A site built mostly from loops poses an awkward chemical problem: a helical binder must fit against an uneven mix of aromatic rings and prolines while accommodating the charged and polar groups among them. The target here was a ricin B lectin domain-containing protein from Dikarya, and the binder was an 88-residue minibinder. All structures and outcomes below are predictions from a structural model, plausible but untested by experiment.

Target sequence: MGIIPGRSYRIVNVKAGKVVDLSGTEGHSITGWEWKGGDNQKWIPERQDGLWTFRNKDKGSFLGIAGIQVDFGTRLAASDFPVQWDIVPEERDISIYRIFVPRQPCPLNVELGDNGNERNGTPIQLWGRWPADHQNWRFEEGEIYRFEVLFSSA

Starting binder: GLTEEEKEEEVERLSKEIIKLSKEIKKILKEKKKKFKEAGGKDSELETDLMNTAKAGIYALSILAKNSVKLQKLLLKINKEVLKIVFG

The two are predicted to dock like this:
């Protein structure tokens, strides 16, 4: 398992290369965004009852679901309370994952909306399992360095 | 409220409605898939239209299935059938 509790991760969409971003402005919207290295784009996993929670490093709120309904198309949004997620590696490539809502009669997993549209601000939502990369995610250590101009110019 | 018998009758009625609508959705998707393939399987507008139509259809069925585990299991089966058309 490539996810270590307490470490800081960026969560990267395999199709779009965009990260799971908690809006720094209004503190609620969770969308796909270009990596800027801000703490609002970093998530700290913790184990809870065999499942995972993700605390936003900047806001301290959690990766959650908008509203109370768990359906096709339900948007992700920040939660003031821990929300449990079931993290499952893909059989074809164990370095990438699906993020399921646990304990549902119809399995719903997290996707970058609009079929993985790479524009900044694309909503992240729940959908049924599709064999498509916009439903696949990488967890990359959030202590990954921003490449400074010095590195680029050397 | 509804008795247990009335709830079962409503689930059966919705099951028939979901199956009927799923057949219409699959017919539309098969026609769109055919057009996508005839265009060489690379036309991004046709692909987007196919995928959006599939998602809209599944969403509509999910509303009908919302409050029944039995209907949600039927929806899961239909979702698999839709995937075979879209990605087949």
């Amino acid at each position: 398992m490539g996810i270590i509790p307490g470490r800081s991760y960026r969560i990267v969409n395999v199709k779009a290369g965009k990260v799971v971003d908690l809006s720094g402005t209004e503190g609620h919207s969770i969308t796909g965004w270009e990596w800027k290295g801000g703490d609002n784009q970093k998530w700290i996993p913790e184990r809870q009852d065999g499942l995972w929670t993700f605390r936003n490093k900047d806001k301290g709120s959690f990766l959650g679901i908008a509203g109370i309904q768990v359906d096709f198309g339900t948007r992700l949004a920040a939660s003031d309370f821990p929300v449990q997620w079931d993290i499952v590696p893909e059989e074809r490539d164990i370095s990438i994952y699906r993020i399921f809502v646990p304990r549902q009669p119809c399995p719903l997993n997290v996707e970058l909306g609009d079929n993985g549209n790479e524009r900044n601000g694309t909503p992240i939502q729940l959908w049924g399992r599709w064999p498509a990369d916009h439903q696949n995610w990488r967890f990359e250590e959030g202590e990954i360095y921003r490449f400074e101009v010095l590195f680029s110019s050397a | 409220g509804l008795t247990e018998e009335e709830k079962e009758e409503e689930v059966e009625r919705l099951s028939k409605e979901i199956i009927k609508l799923s057949k219409e959705i699959k017919k539309i998707l098969k026609e769109k898939k055919k057009k996508f393939k005839e265009a060489g399987g690379k036309d991004s507008e046709l692909e987007t239209d196919l995928m959006n139509t599939a998602k809209a259809g599944i969403y509509a069925l999910s509303i009908l299935a919302k409050n029944s585990v039995k209907l949600q299991k039927l929806l899961l089966k239909i979702n698999k059938e839709v995937l075979k058309i879209v990605f087949g």

Each round was compared with the parent sequence, meaning the best design up to that point.

In round 1, L75Q in helix 3 of the binder underperformed in silico. Neither the starting design nor the variant could be placed reliably on the target, so contacts could not explain the cost of exchanging a hydrocarbon side chain for an amide. L75 stayed.

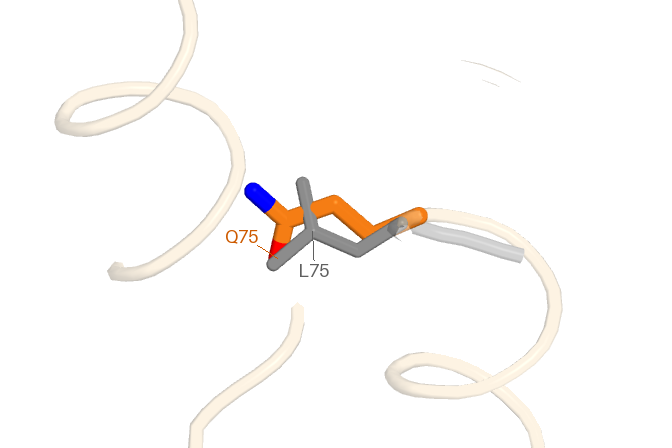
L75Q, with the old binder laid onto the new pose, the old side chain gray and the new one orange; target residues, blue in close-ups, are too distant to be drawn. Dashes in these pictures mark polar contacts in a single prediction; only those that persist from model to model count as bonds in the text.

Round 2 made L76A, also in helix 3, and predicted binding was far stronger. The binder now adopted a well-defined pose, with A76 resting against target C106. Alanine's lone methyl group probably let the helix settle against this loop more comfortably than leucine did. The variant became the parent sequence.

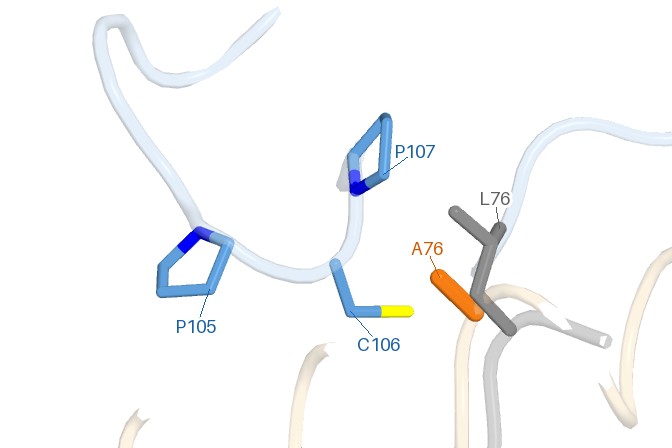
L76A beside target P105, C106 and P107.

For N67L+L75H, in round 3, the predicted effect was negative. Binder position 67, in a loop, made no persistent target contact with either side chain, and H75 lay against target F72 as leucine had. Binder K66 gained a salt bridge to target D71, but binder Y59 lost target F72, and binder V69 and Q72 both lost target P105. A polar ring at 75 may have disturbed the packing, although neither substitution was tested alone. Both were dropped.

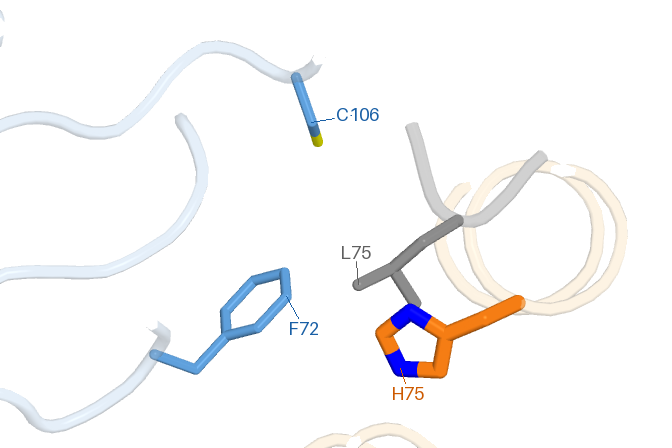
L75H with target F72 and C106.

Y59D, in helix 2, was predicted to bind far worse in round 4. The tyrosine had leaned on target F72, whereas the aspartate variant had no dependable placement. A short, charged side chain is presumably a poor partner for a phenyl ring, since it offers little nonpolar surface and is costly to remove from water. Y59 was retained.

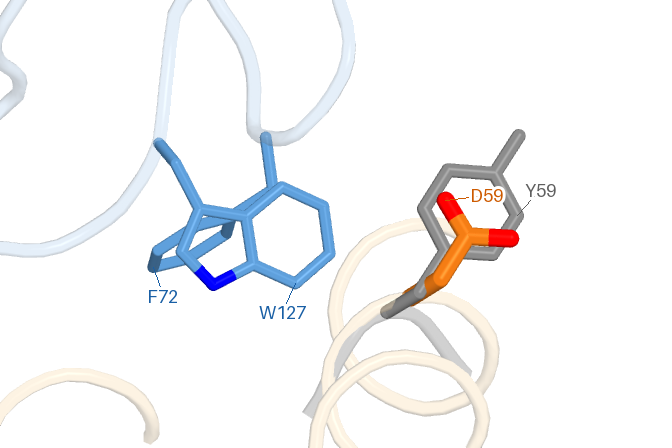
Y59D near target F72 and W127.

Round 5 tried V69L in helix 3, which was expected to reduce affinity sharply. Both side chains touched target P105, but the variant lost the contact between binder Y59 and target F72. The longer leucine may have nudged the binder out of position, a reminder that even a conservative substitution can act at a distance. The parent sequence kept valine.

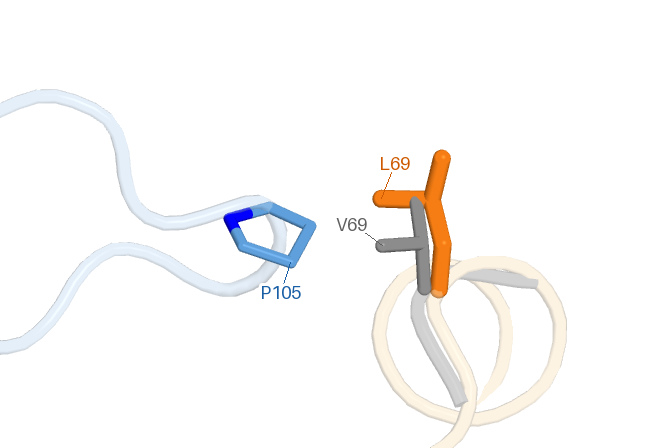
V69L next to target P105.

With K55I+N79F in round 6, predicted binding was much weaker. In the parent sequence, K55 on helix 2 formed a salt bridge with target E111, hydrogen-bonded to target N115 and H134, and lay against target W127 and W130. N79 on helix 3 also hydrogen-bonded to that same W130. With both made hydrophobic, no reliable pose remained. Losing these polar interactions was a plausible cause, but this round could not apportion the damage. The pair was discarded.

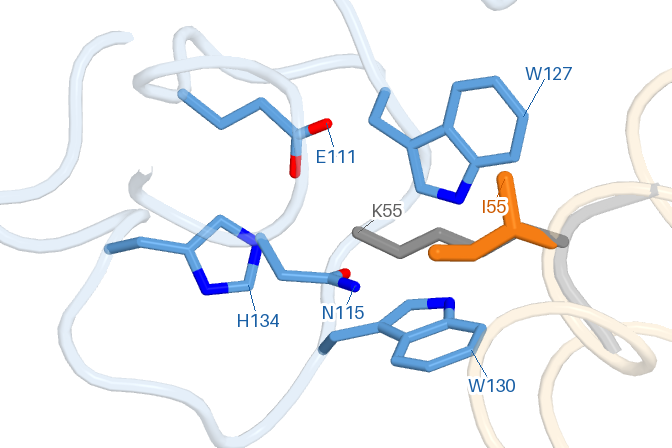
K55I, with the variant laid onto the earlier design's pose, among target E111, N115, W127, W130 and H134.

In round 7, F87Y near the end of helix 3 outperformed the parent sequence in silico. Either ring sat against target W130 and P131, and the added hydroxyl showed no hydrogen bond to the target. Elsewhere, binder I58 gained contact with target W130, while binder K55 lost its salt bridge to target E111. These shifts did not clearly explain the gain. Y87 was carried forward.

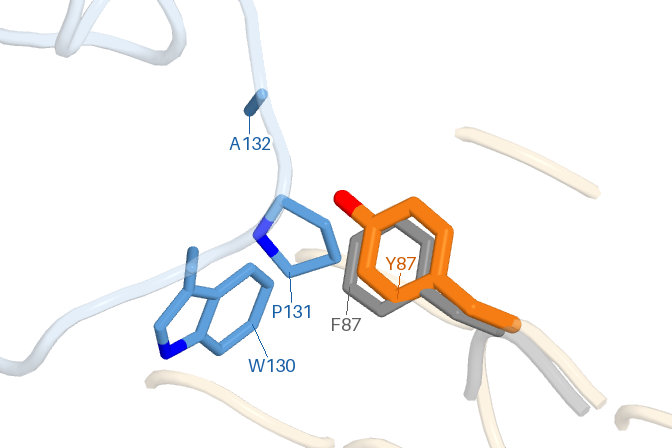
F87Y with target W130, P131 and A132.

Round 8 tested K55I alone, and the predicted effect was strongly negative. Isoleucine still touched target W127 and W130 but could not make lysine's hydrogen bond to target N115, and binder L75 lost contact with target C106. Touching the tryptophans was evidently not enough. A short side chain that branches near the backbone and lacks a polar tip probably fitted this mixed surface badly. K55 remained.

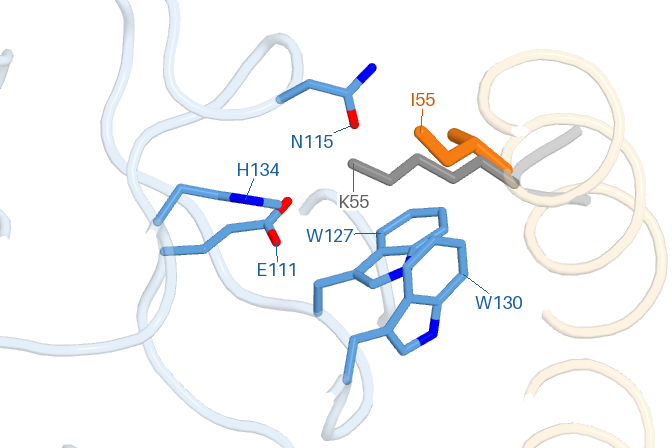
K55I surrounded by target E111, N115, W127, W130 and H134.

K55R+K80E, in round 9, was expected to enhance affinity. R55 stayed against target W127 and W130 and formed a salt bridge with target E111, where lysine had hydrogen-bonded to target N115. On helix 3, K80 had lacked a lasting partner, whereas E80 paired with target R129. Binder Q72 also reached target C106. Better charge matching was a reasonable explanation, though neither substitution could be credited separately. Both entered the parent sequence.

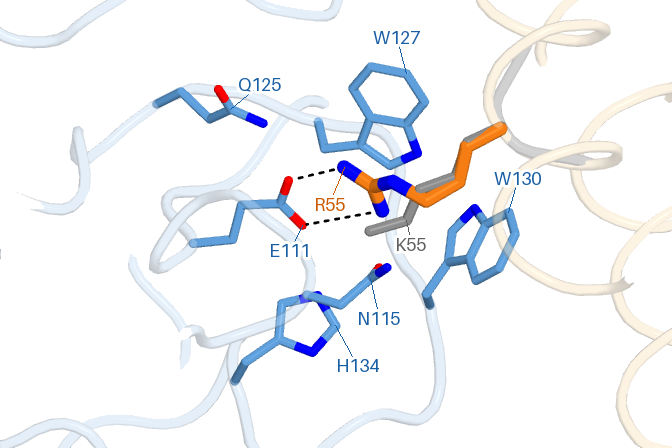
K55R among target E111, N115, Q125, W127, W130 and H134.

Round 10 introduced Y59F and left predicted binding about the same. Phenylalanine met target F72 and W127 just as tyrosine did. Together with the aspartate result, this suggested that the ring mattered here and the hydroxyl was dispensable. The parent sequence kept Y59.

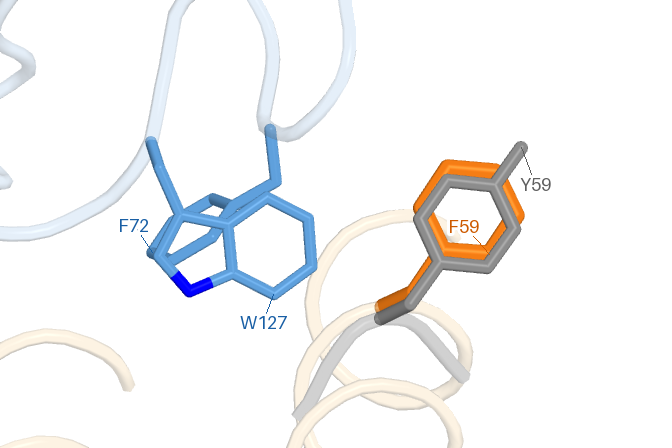
Y59F alongside target F72 and W127.

In round 11, L75W underperformed in silico by a wide margin. Leucine had nestled against target F72 and C106, but with tryptophan the binder could no longer be positioned with confidence. The indole was probably too bulky. Since the glutamine and histidine variants had also lost ground, the position appeared to prefer a medium-sized nonpolar side chain, and leucine stayed.

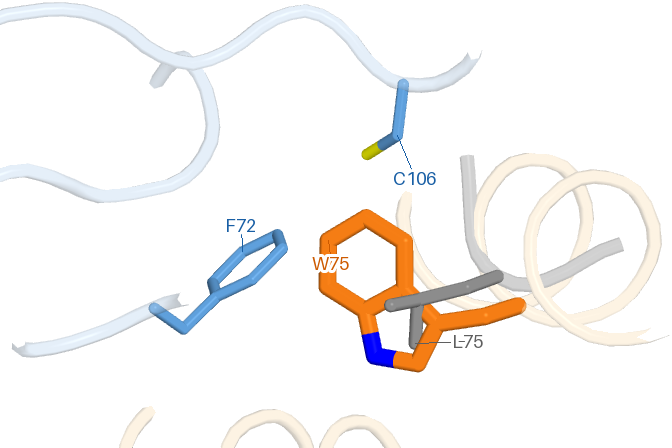
L75W beside target F72 and C106.

The predicted effect of L83G in helix 3, tried in round 12, was positive. Leucine had pressed against target W130 and P131, which glycine only grazed. Binder M51 and R55 gained contacts with target N115 as binder N52 lost its hydrogen bond there. Binder I58 moved from target W130 to W127, and binder Y59 left target F72. Glycine usually destabilizes a helix, so the benefit may have come from removing bulk and letting the interface resettle. G83 was adopted.

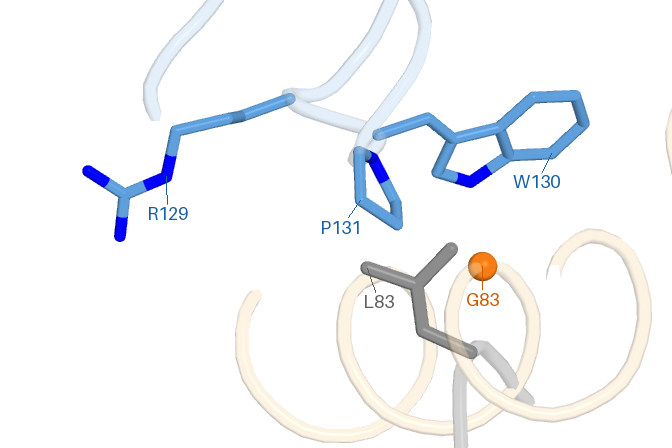
L83G near target R129, W130 and P131.

Round 13 applied R55K+E80K, with essentially no change in predicted affinity. K55 kept the packing against target W127 and W130 but lacked arginine's links to target E111, N115 and H134, and K80 gave up target R129. Meanwhile, binder N52 regained its hydrogen bond to target N115, and binder N79 and V82 settled against target W130, perhaps compensating. The advantage seen in round 9 thus seemed to depend on the background, which now included G83. R55 and E80 were retained.

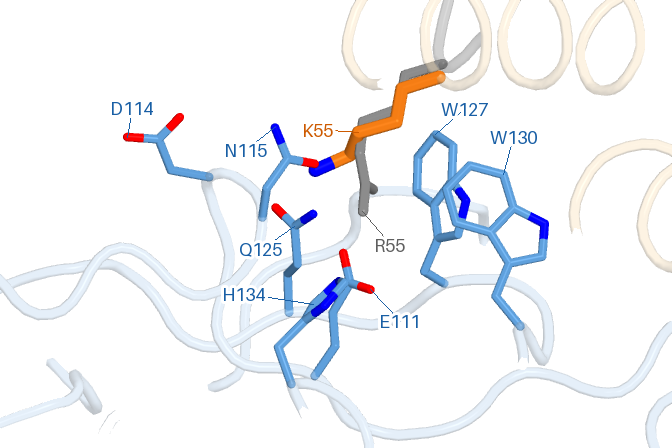
R55K with target E111, D114, N115, Q125, W127, W130 and H134.

R55Y, in round 14, roughly matched the parent sequence in silico. Tyrosine lay against target W127, W130 and E111 and hydrogen-bonded to target E111 and H134, standing in for arginine's salt bridge and hydrogen bonds. Binder Y87 gained a hydrogen bond to target N115, and binder N79 and V82 packed against target W130, while N79 lost target F72 and binder E80 lost its packing on target R129. A positive charge at 55 therefore appeared optional. R55 stayed.

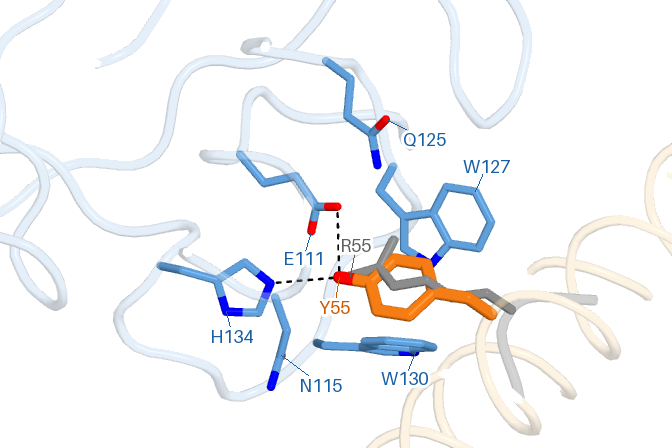
R55Y amid target E111, N115, Q125, W127, W130 and H134.

Round 15 made A76L, and the variant was predicted to bind worse. Leucine touched target P107 as well as alanine's partner C106, and binder N79 gained a hydrogen bond to target W127. However, binder K66 lost its salt bridge to target D71, binder L75 left target C106, and binder E80 no longer packed against target R129. As in round 2, bulk here seemed to compromise the wider fit, so A76 was kept.

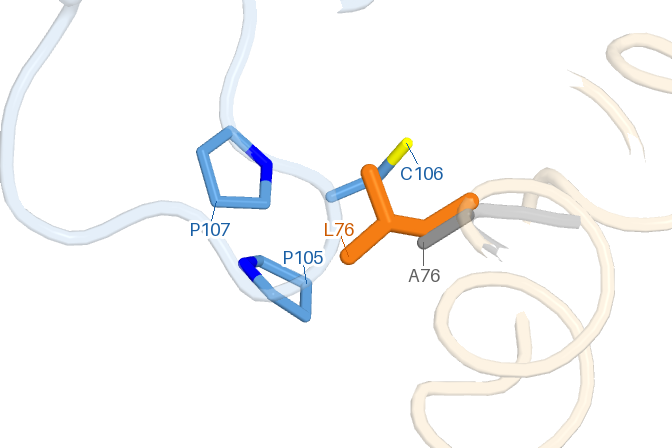
A76L next to target P105, C106 and P107.

The best design overall was that of round 12, carrying K55R+L76A+K80E+L83G+F87Y. It had a confidently modelled interface and was predicted to bind far better than the start.

Its sequence: GLTEEEKEEEVERLSKEIIKLSKEIKKILKEKKKKFKEAGGKDSELETDLMNTARAGIYALSILAKNSVKLQKLLAKINEEVGKIVYG

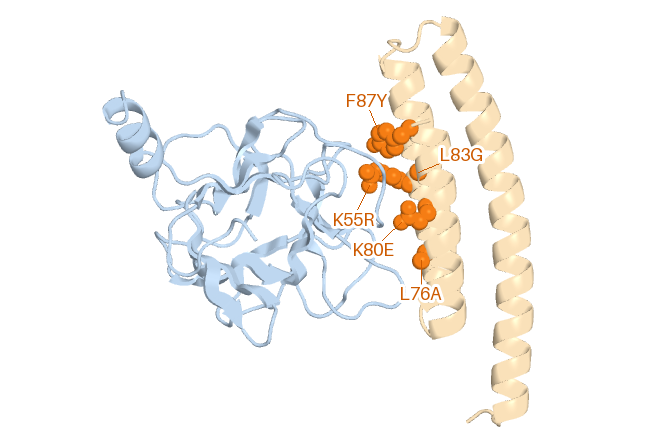
The whole final complex, with the target pale blue, the binder pale orange and the side chains that differ from the start as orange spheres.

Taken together, the predictions favored a binder that laid helices 2 and 3 across target F72, W127 and W130. Binder position 55 needed an extended side chain with a polar end, able to lie against both tryptophans near target E111: arginine, lysine and tyrosine all served. An aromatic ring was favored at binder position 59, leucine at 75 against target F72 and C106, and tyrosine at 87 beside target W130 and P131. Binder N79 supplied hydrogen bonds, and binder K66 and E80 formed salt bridges with target D71 and R129, although their individual contributions were never isolated.

Where the binder met the target loops bearing P105, C106 and W130, the predictions favored smaller residues: valine at binder position 69, alanine at 76 and glycine at 83, each preferred to leucine. They argued against extra bulk at those positions, isoleucine at 55, aspartate at 59, and polar or oversized side chains at 75.